Engineer: An asparagine sits in a loop of our target, the SUKH-3 immunity protein from Amycolatopsis.

The target sequence is: MAPEGDPAPRTALVEAMARAGIDTGAASWMSPVDSQLLVDRWKQEFGAQRYGTLVAVAPESGSVRDTLRPGVQPSWLAGPAEPVFVLFGEYAQTGLLVCGWPFLASNLTPLARADGNGFVATTRDWTGALVVDVEGDVLEVEAWGVFVSGAR

The starting design, an 89-residue minibinder, is: MKELLELLKEAIEKNGKVDPKPIKIDDKIIYVKASAYKKGENTFRVKMYLAKKVNGELKTRAYLMSAVDGDDEEALEDFVEDVIEVVRR

Modelled complex:
């Protein structure tokens, strides 16, 4: 990457993550091309859209929603043993971040703040989702499927 | 449709969230929460949460996300059309 005064979106995000103390070596980036192929597969299998909008559809059983202060881990929040795919706001340019659940769970707040608005996390086969929105000093989170502990 | 577009524009103007609002699309009522966050000079990340009221409680049914230029009316209308299409299926 050879920016002429402004860093590329991935470079800027990685620098923000490093400034926040996130060990970026514990995760890996997909290329924007591979990321778009995966996103397109999700759209085709779980909600294709005519105009390129990403759609995540919650199950009828509903979702769990919470407001989290920094550093708080709710007891209901869980994650899969398989890789997690993280979509930041500029995922079309950065690509998806791929990581394990322990990495994501340990870094919810700093990752969301490094993006500025938050992120959406899911699995390769869309067995659940975790939506994280930054709201001032707190995070608003909503999750379903494999991201919720207990009966499901 | 015009109400969804105004909701989206309100979120963009606020650079933030707009509380859930009941919107009638065809013969359905869907509650829509919109948010928009600036990501570049004119670019916004826009989101809509679609919910239905079940036994007095809002249940999120779908989440839509896109990136748009805030002054690109056609892009805003396209996003709203995607929202309407999701409601209709």
């Amino acid at each position: 990457m050879a920016p002429e005064g402004d860093p590329a979106p991935r470079t800027a995000l990685v620098e923000a993550m490093a400034r926040a103390g996130i060990d970026t070596g514990a995760a890996s980036w997909m290329s924007p091309v591979d990321s778009q192929l995966l996103v397109d597969r999700w759209k085709q299998e779980f909600g294709a859209q005519r105009y390129g909008t990403l759609v995540a559809v919650a199950p009828e059983s509903g979702s769990v929603r919470d407001t989290l202060r920094p550093g708080v881990q709710p007891s209901w929040l869980a994650g899969p043993a398989e890789p997690v795919f993280v979509l930041f706001g500029e995922y079309a340019q950065t690509g998806l971040l791929v990581c394990g659940w322990p990495f994501l769970a340990s870094n919810l707040t700093p990752l969301a703040r490094a993006d500025g608005n938050g992120f959406v996390a899911t699995t390769r086969d869309w067995t659940g989702a975790l939506v994280v929105d930054v709201e001032g000093d707190v995070l608003e989170v909503e999750a379903w499927g494999v991201f919720v502990s207990g009966a499901r | 449709m015009k109400e969804l577009l105004e909701l989206l524009k309100e979120a963009i103007e606020k650079n933030g969230k707009v509380d859930p609002k009941p919107i009638k699309i065809d013969d359905k009522i869907i509650y829509v929460k919109a948010s928009a966050y600036k990501k570049g000079e004119n670019t916004f990340r826009v989101k809509m949460y679609l919910a239905k009221k079940v036994n007095g409680e809002l249940k999120t049914r779908a989440y839509l996300m896109s990136a748009v230029d805030g002054d690109d009316e056609e892009a805003l209308e396209d996003f709203v059309e995607d929202v309407i299409e999701v409601v209709r299926r």

How should I read the results?

Analyst: However plausible they sound, all structures and binding effects here are computed, not measured. Each round edits the binder and is compared with the parent, the best design so far.

Engineer: What does p.Tyr63Trp + p.Met65Ser do?

Analyst: Both residues lie in the binder's fourth strand, with unknown contacts because the starting design cannot be placed reliably on the target. The pair is predicted to be harmful. Its placement is also uncertain, so contacts offer no explanation.

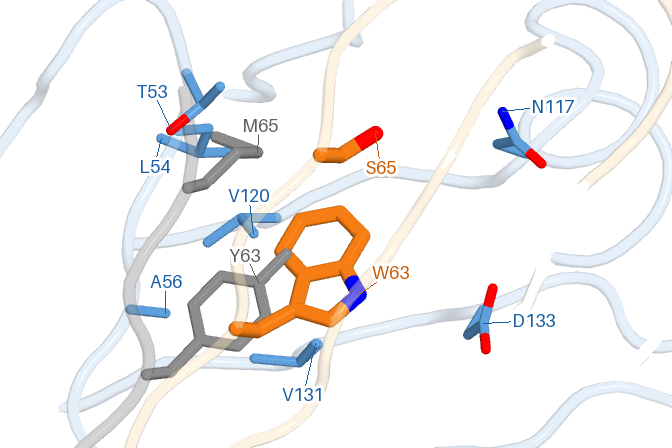
The p.Tyr63Trp + p.Met65Ser edits near target Leu54, Val120 and Val131, with old side chains gray, new ones orange and target residues blue. The close-ups each come from a single predicted structure, whose polar contacts are dashed; a bond that most other predictions lack is treated as absent in the text.

Engineer: And p.Tyr63Gln + p.Met65Gln, at the same positions?

Analyst: This variant is expected to be a weaker binder, again without a dependable pose. Giving up two largely hydrophobic side chains may be the cost.

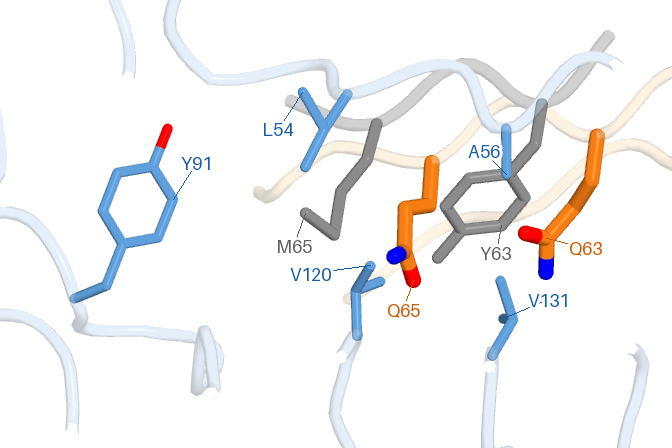
The p.Tyr63Gln + p.Met65Gln edits with target Leu54, Ala56 and Val120.

Engineer: What about p.Leu64Asp, between them?

Analyst: Leu64 has no assignable partner, and predicted affinity decreases. The complex remains unresolved, though aspartate generally suits strands poorly.

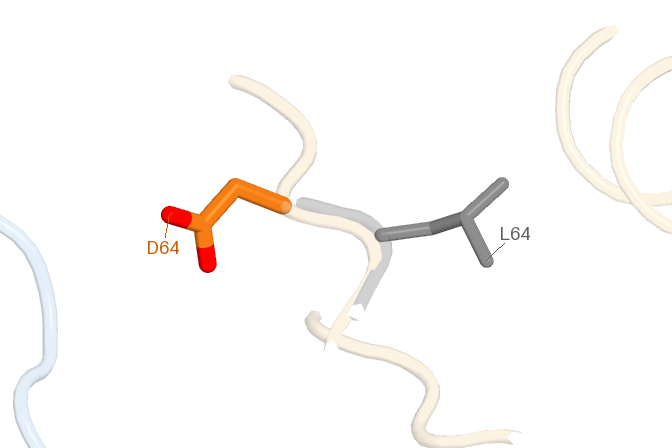
The p.Leu64Asp edit, with the old binder laid onto the new pose and no target residue close enough to draw.

Engineer: How does p.Glu81Lys fare in the second helix?

Analyst: Glu81's contacts are likewise unknown. The charge reversal is predicted to be harmless but no help, so the starting design remains the parent. The lysine lies near target Arg50, a like charge that offers no attraction.

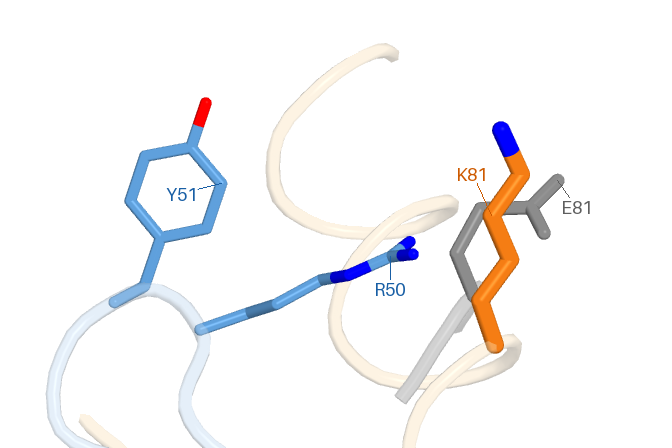
The p.Glu81Lys edit beside target Arg50 and Tyr51.

Engineer: What happens with p.Arg45Ser in the third strand?

Analyst: Arg45 has no trustworthy position against the target. The variant is expected to be a far stronger binder and becomes the parent. The complex now has a defined pose, with Ser45 hydrogen-bonding through backbone and side chain to target Asn117, the loop asparagine. A small residue probably lets the strand approach that loop where a long arginine cannot.

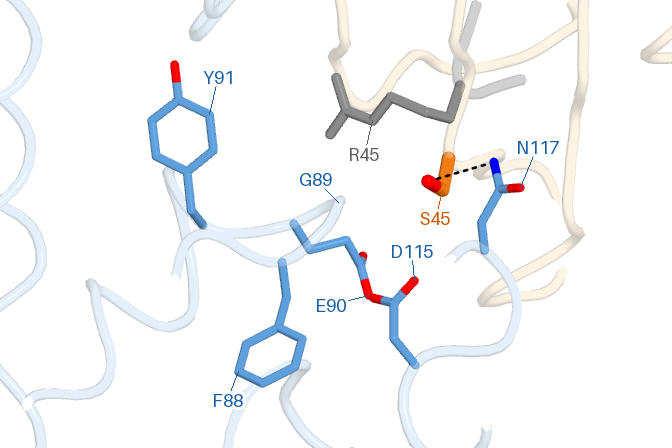
The p.Arg45Ser edit among target Gly89, Asp115 and Asn117.

Engineer: On that parent, what does p.Lys17His + p.Glu85Ile do?

Analyst: Binder Lys17, in a loop, forms salt bridges with target Asp133 and Glu135 and hydrogen-bonds to the Val134 backbone. Binder Glu85, in the second helix, grazes target Gly47. Predicted affinity is about unchanged, and the parent stays. His17 keeps the backbone bond and packing against Glu135 without the salt bridges, while Ile85 only brushes target Arg50. Those bridges may be dispensable, although other contacts shift too.

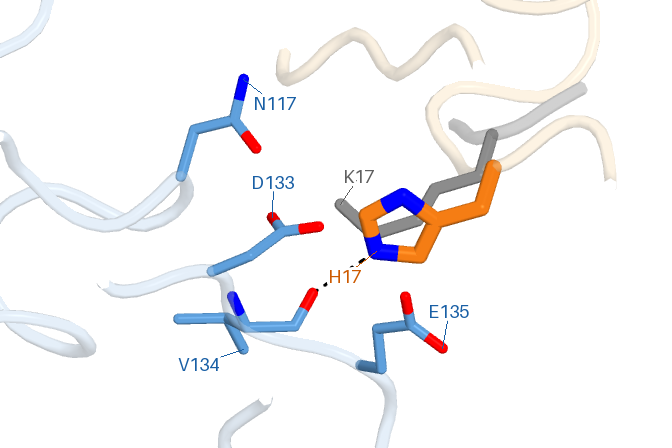
The p.Lys17His edit with target Asp133, Val134 and Glu135.

Engineer: How does p.Leu64Asp behave with Ser45 present?

Analyst: Leu64 now rests against target Val55. The edit is predicted to diminish binding here too. Asp64 still meets Val55 and adds a hydrogen bond to target Thr53, but binder Met65 loses its backbone pairing with target Leu54, and binder Ala62 leaves target Val57. A charge against valine seems to disturb the strand pairing.

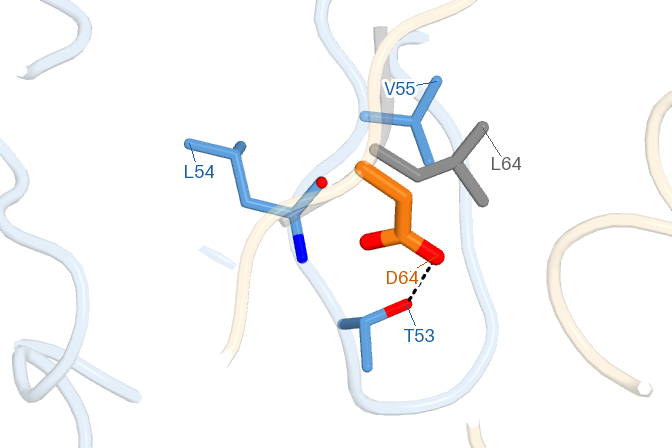
The p.Leu64Asp edit alongside target Thr53, Leu54 and Val55.

Engineer: And p.Asp82Asn, in the second helix?

Analyst: Asp82 touches target Gln49 and hydrogen-bonds to target Thr53. The variant is about as likely to bind, by the model, and is not kept. Asn82 lies against target Arg50 and Thr53, suggesting that a negative charge is not essential here.

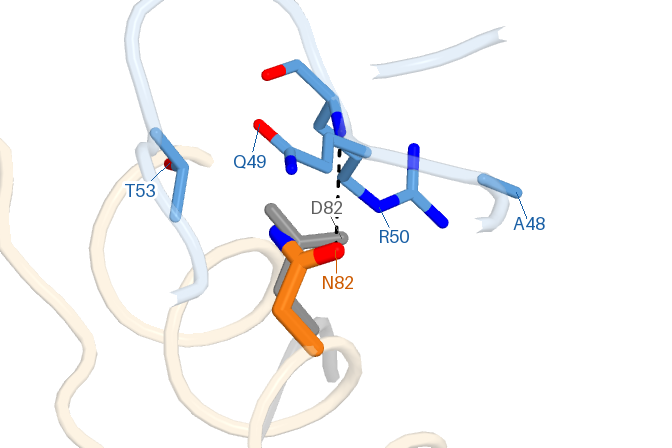
The p.Asp82Asn edit near target Gln49, Arg50 and Thr53.

Engineer: What comes of p.Met65Thr?

Analyst: Met65 pairs its backbone with target Leu54 and nestles among target Leu54, Phe88, Gly89 and Val120. Predicted affinity decreases. Thr65 makes no lasting contact, and binder Lys17 loses its bridge to target Glu135. Threonine is probably too short and polar for the hydrophobic patch that flexible methionine reaches.

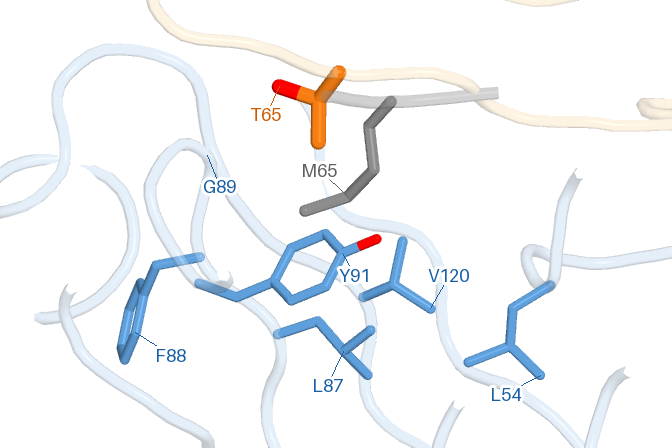
The p.Met65Thr edit with target Leu54, Phe88 and Val120.

Engineer: What about p.Tyr37Lys + p.Arg89Ile?

Analyst: Tyr37, in the second strand, lies against target Gly116 and Asn117, while the binder's terminal Arg89 leans on target Phe46. Together the edits are predicted to be harmful. Lys37 keeps both neighbours, but Ile89 has no stable partner. Losing the Phe46 contact or the tyrosine ring could matter, and this round cannot separate them.

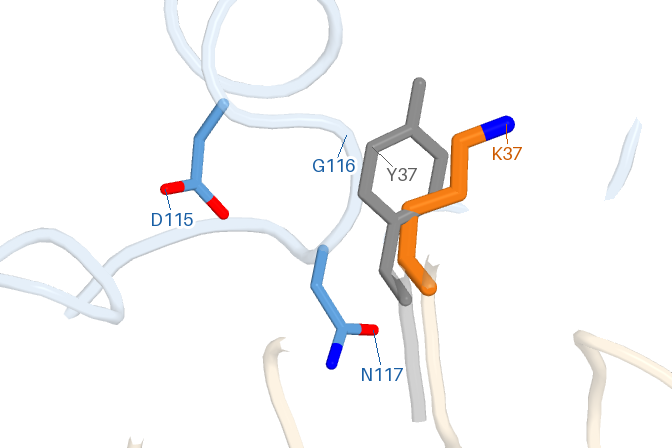
The p.Tyr37Lys edit beside target Asp115, Gly116 and Asn117.

Engineer: How does p.Lys47Glu + p.Tyr63Phe turn out?

Analyst: Lys47, in the third strand, hydrogen-bonds to the target's Asn117 backbone and forms a salt bridge with its Asp133. Binder Tyr63 pairs backbones with target Ala56 and contacts target Val120 and Val131. The variant is far less likely to bind, by the model, and loses its reliable pose. Glutamate facing Asp133 plausibly turns attraction into repulsion, but the missing tyrosine hydroxyl may contribute.

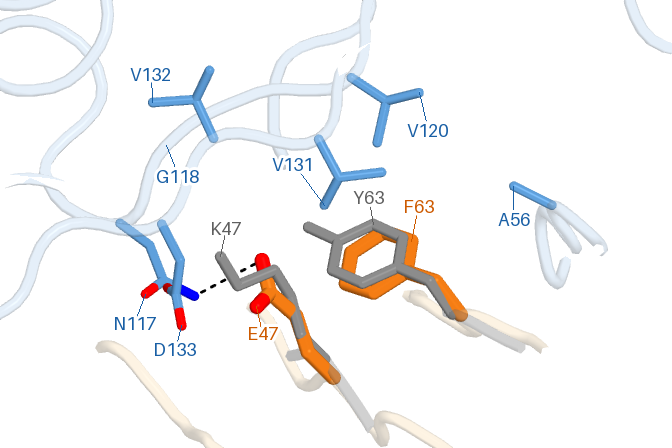
The p.Lys47Glu + p.Tyr63Phe edits among target Ala56, Asn117, Val131 and Asp133.

Engineer: What does p.Ser45Gln do?

Analyst: Ser45 hydrogen-bonds to target Asn117. The glutamine version is expected to be a weaker binder. Its side chain still bonds to Asn117 and also meets target Gly89, but the backbone bond disappears. Since both glutamine and arginine trail serine, limited room is the likely reason.

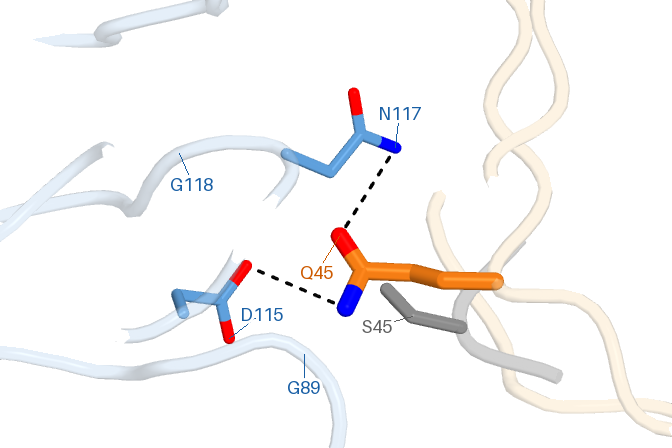
The p.Ser45Gln edit near target Gly89 and Asn117.

Engineer: And p.Lys33Met, in the second strand?

Analyst: Lys33 forms salt bridges with target Asp133 and Glu135. The edit is predicted to diminish binding. Met33 finds no consistent partner, and binder Lys17 loses its bond to target Val134. Contacts gained elsewhere apparently cannot replace a positive charge facing this acidic patch.

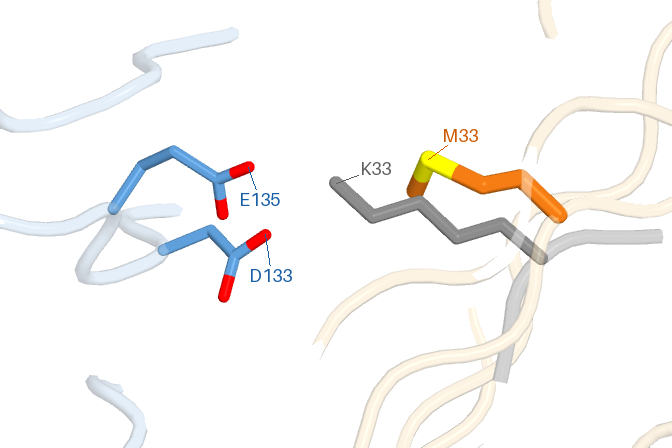
The p.Lys33Met edit with target Asp133 and Glu135.

Engineer: What happens with p.Arg61Leu + p.Leu64Val in the fourth strand?

Analyst: Arg61 pairs backbones with target Ala58, bonds to it through its side chain too, and bridges to target Glu60. Binder Leu64 touches target Val55. Predicted affinity increases greatly, making this the parent. Leu61 keeps the backbone pairing, and Val64 stays against Val55. Binder Lys59 now engages Glu60, while binder Tyr49 shifts from target Asp133 toward target Arg65. Valine's preference for strands and the handover of Glu60 may both help, but neither edit can be credited alone.

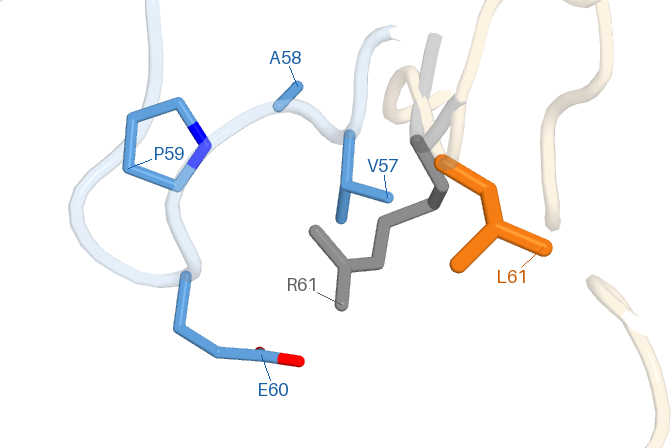
The p.Arg61Leu edit alongside target Val57, Ala58 and Glu60.

Engineer: How does p.Glu41Asp fare?

Analyst: Glu41, in a binder loop, only skims target Asp6. The edit is predicted to be harmful. Asp41 sits close to that like charge, and binder Tyr49 loses its packing against target Arg65. The shorter side chain may have less freedom to escape repulsion.

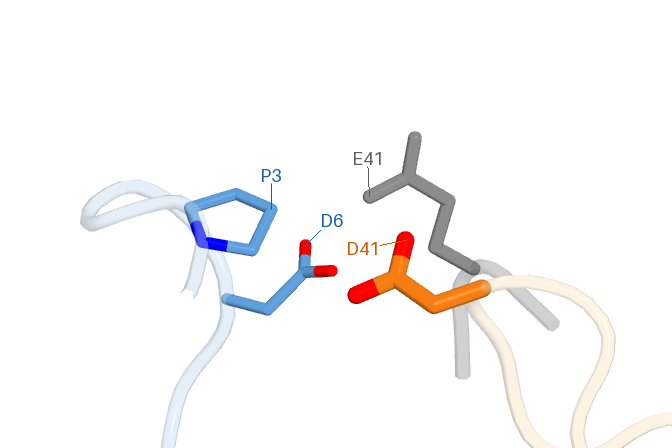
The p.Glu41Asp edit near target Pro3 and Asp6.

Engineer: What about p.Tyr49Arg + p.Asp82Glu?

Analyst: Tyr49, in the third strand, touches and hydrogen-bonds to target Arg65, and in this parent Asp82 rests against target Arg50. The pair is predicted to boost binding and is carried forward. Glu82 reaches target Gln49, Arg50 and Val55 and bonds to the Arg50 backbone. Binder Ala67 gains backbone pairing with target Gly89, though some polar contacts vanish, including binder Ser45's side-chain bond. Glutamate's reach may help, but the edits are not separated, and binder Arg49 lies against the like-charged Arg65, which does not explain a gain.

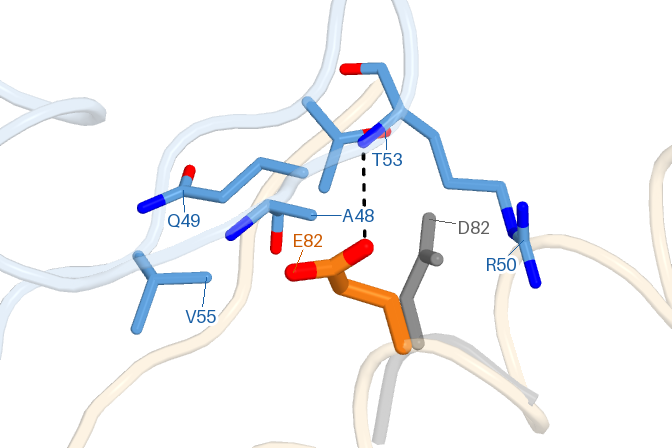
The p.Asp82Glu edit with target Gln49, Arg50 and Val55.

Engineer: Which design is best overall?

Analyst: The one carrying p.Arg45Ser + p.Tyr49Arg + p.Arg61Leu + p.Leu64Val + p.Asp82Glu. It has a confidently modelled interface and is expected to be a far stronger binder than the start.

Its sequence is: MKELLELLKEAIEKNGKVDPKPIKIDDKIIYVKASAYKKGENTFSVKMRLAKKVNGELKTLAYVMSAVDGDDEEALEDFVEEVIEVVRR

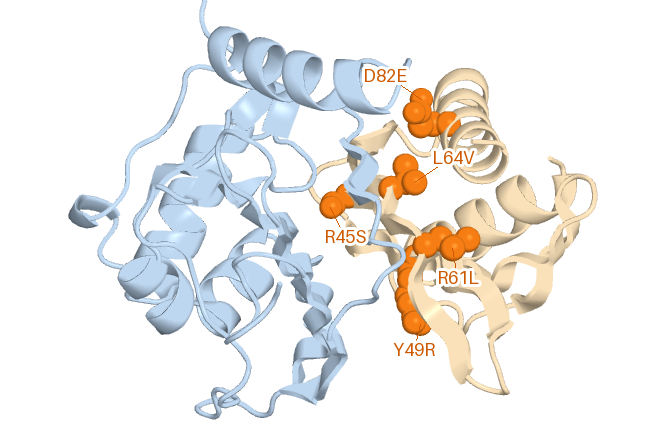
The whole final complex, target pale blue and binder pale orange, with side chains that differ from the start as orange spheres.

Engineer: So what does this target want from a binder?

Analyst: The predictions favor a strand whose backbone, at binder positions 61, 63, 65 and 67, pairs with target Ala58, Ala56, Leu54 and Gly89. Along it, they favor a long hydrophobic side chain at 65 and a nonpolar one at 64, with Tyr63 retained against target Val131 and Glu142. They also favor a small residue at binder position 45, beside target Asn117, and lysines at binder positions 33 and 47 facing the target's acidic Asp133 and Glu135. Binder Glu82 adds helix contacts around target Arg50, though the evidence for it, as for Lys47 and Tyr63, comes from paired edits. On the binder, the predictions argue against long side chains at 45, aspartate at 41 or 64, a short polar residue at 65, and removing the positive charge at 33.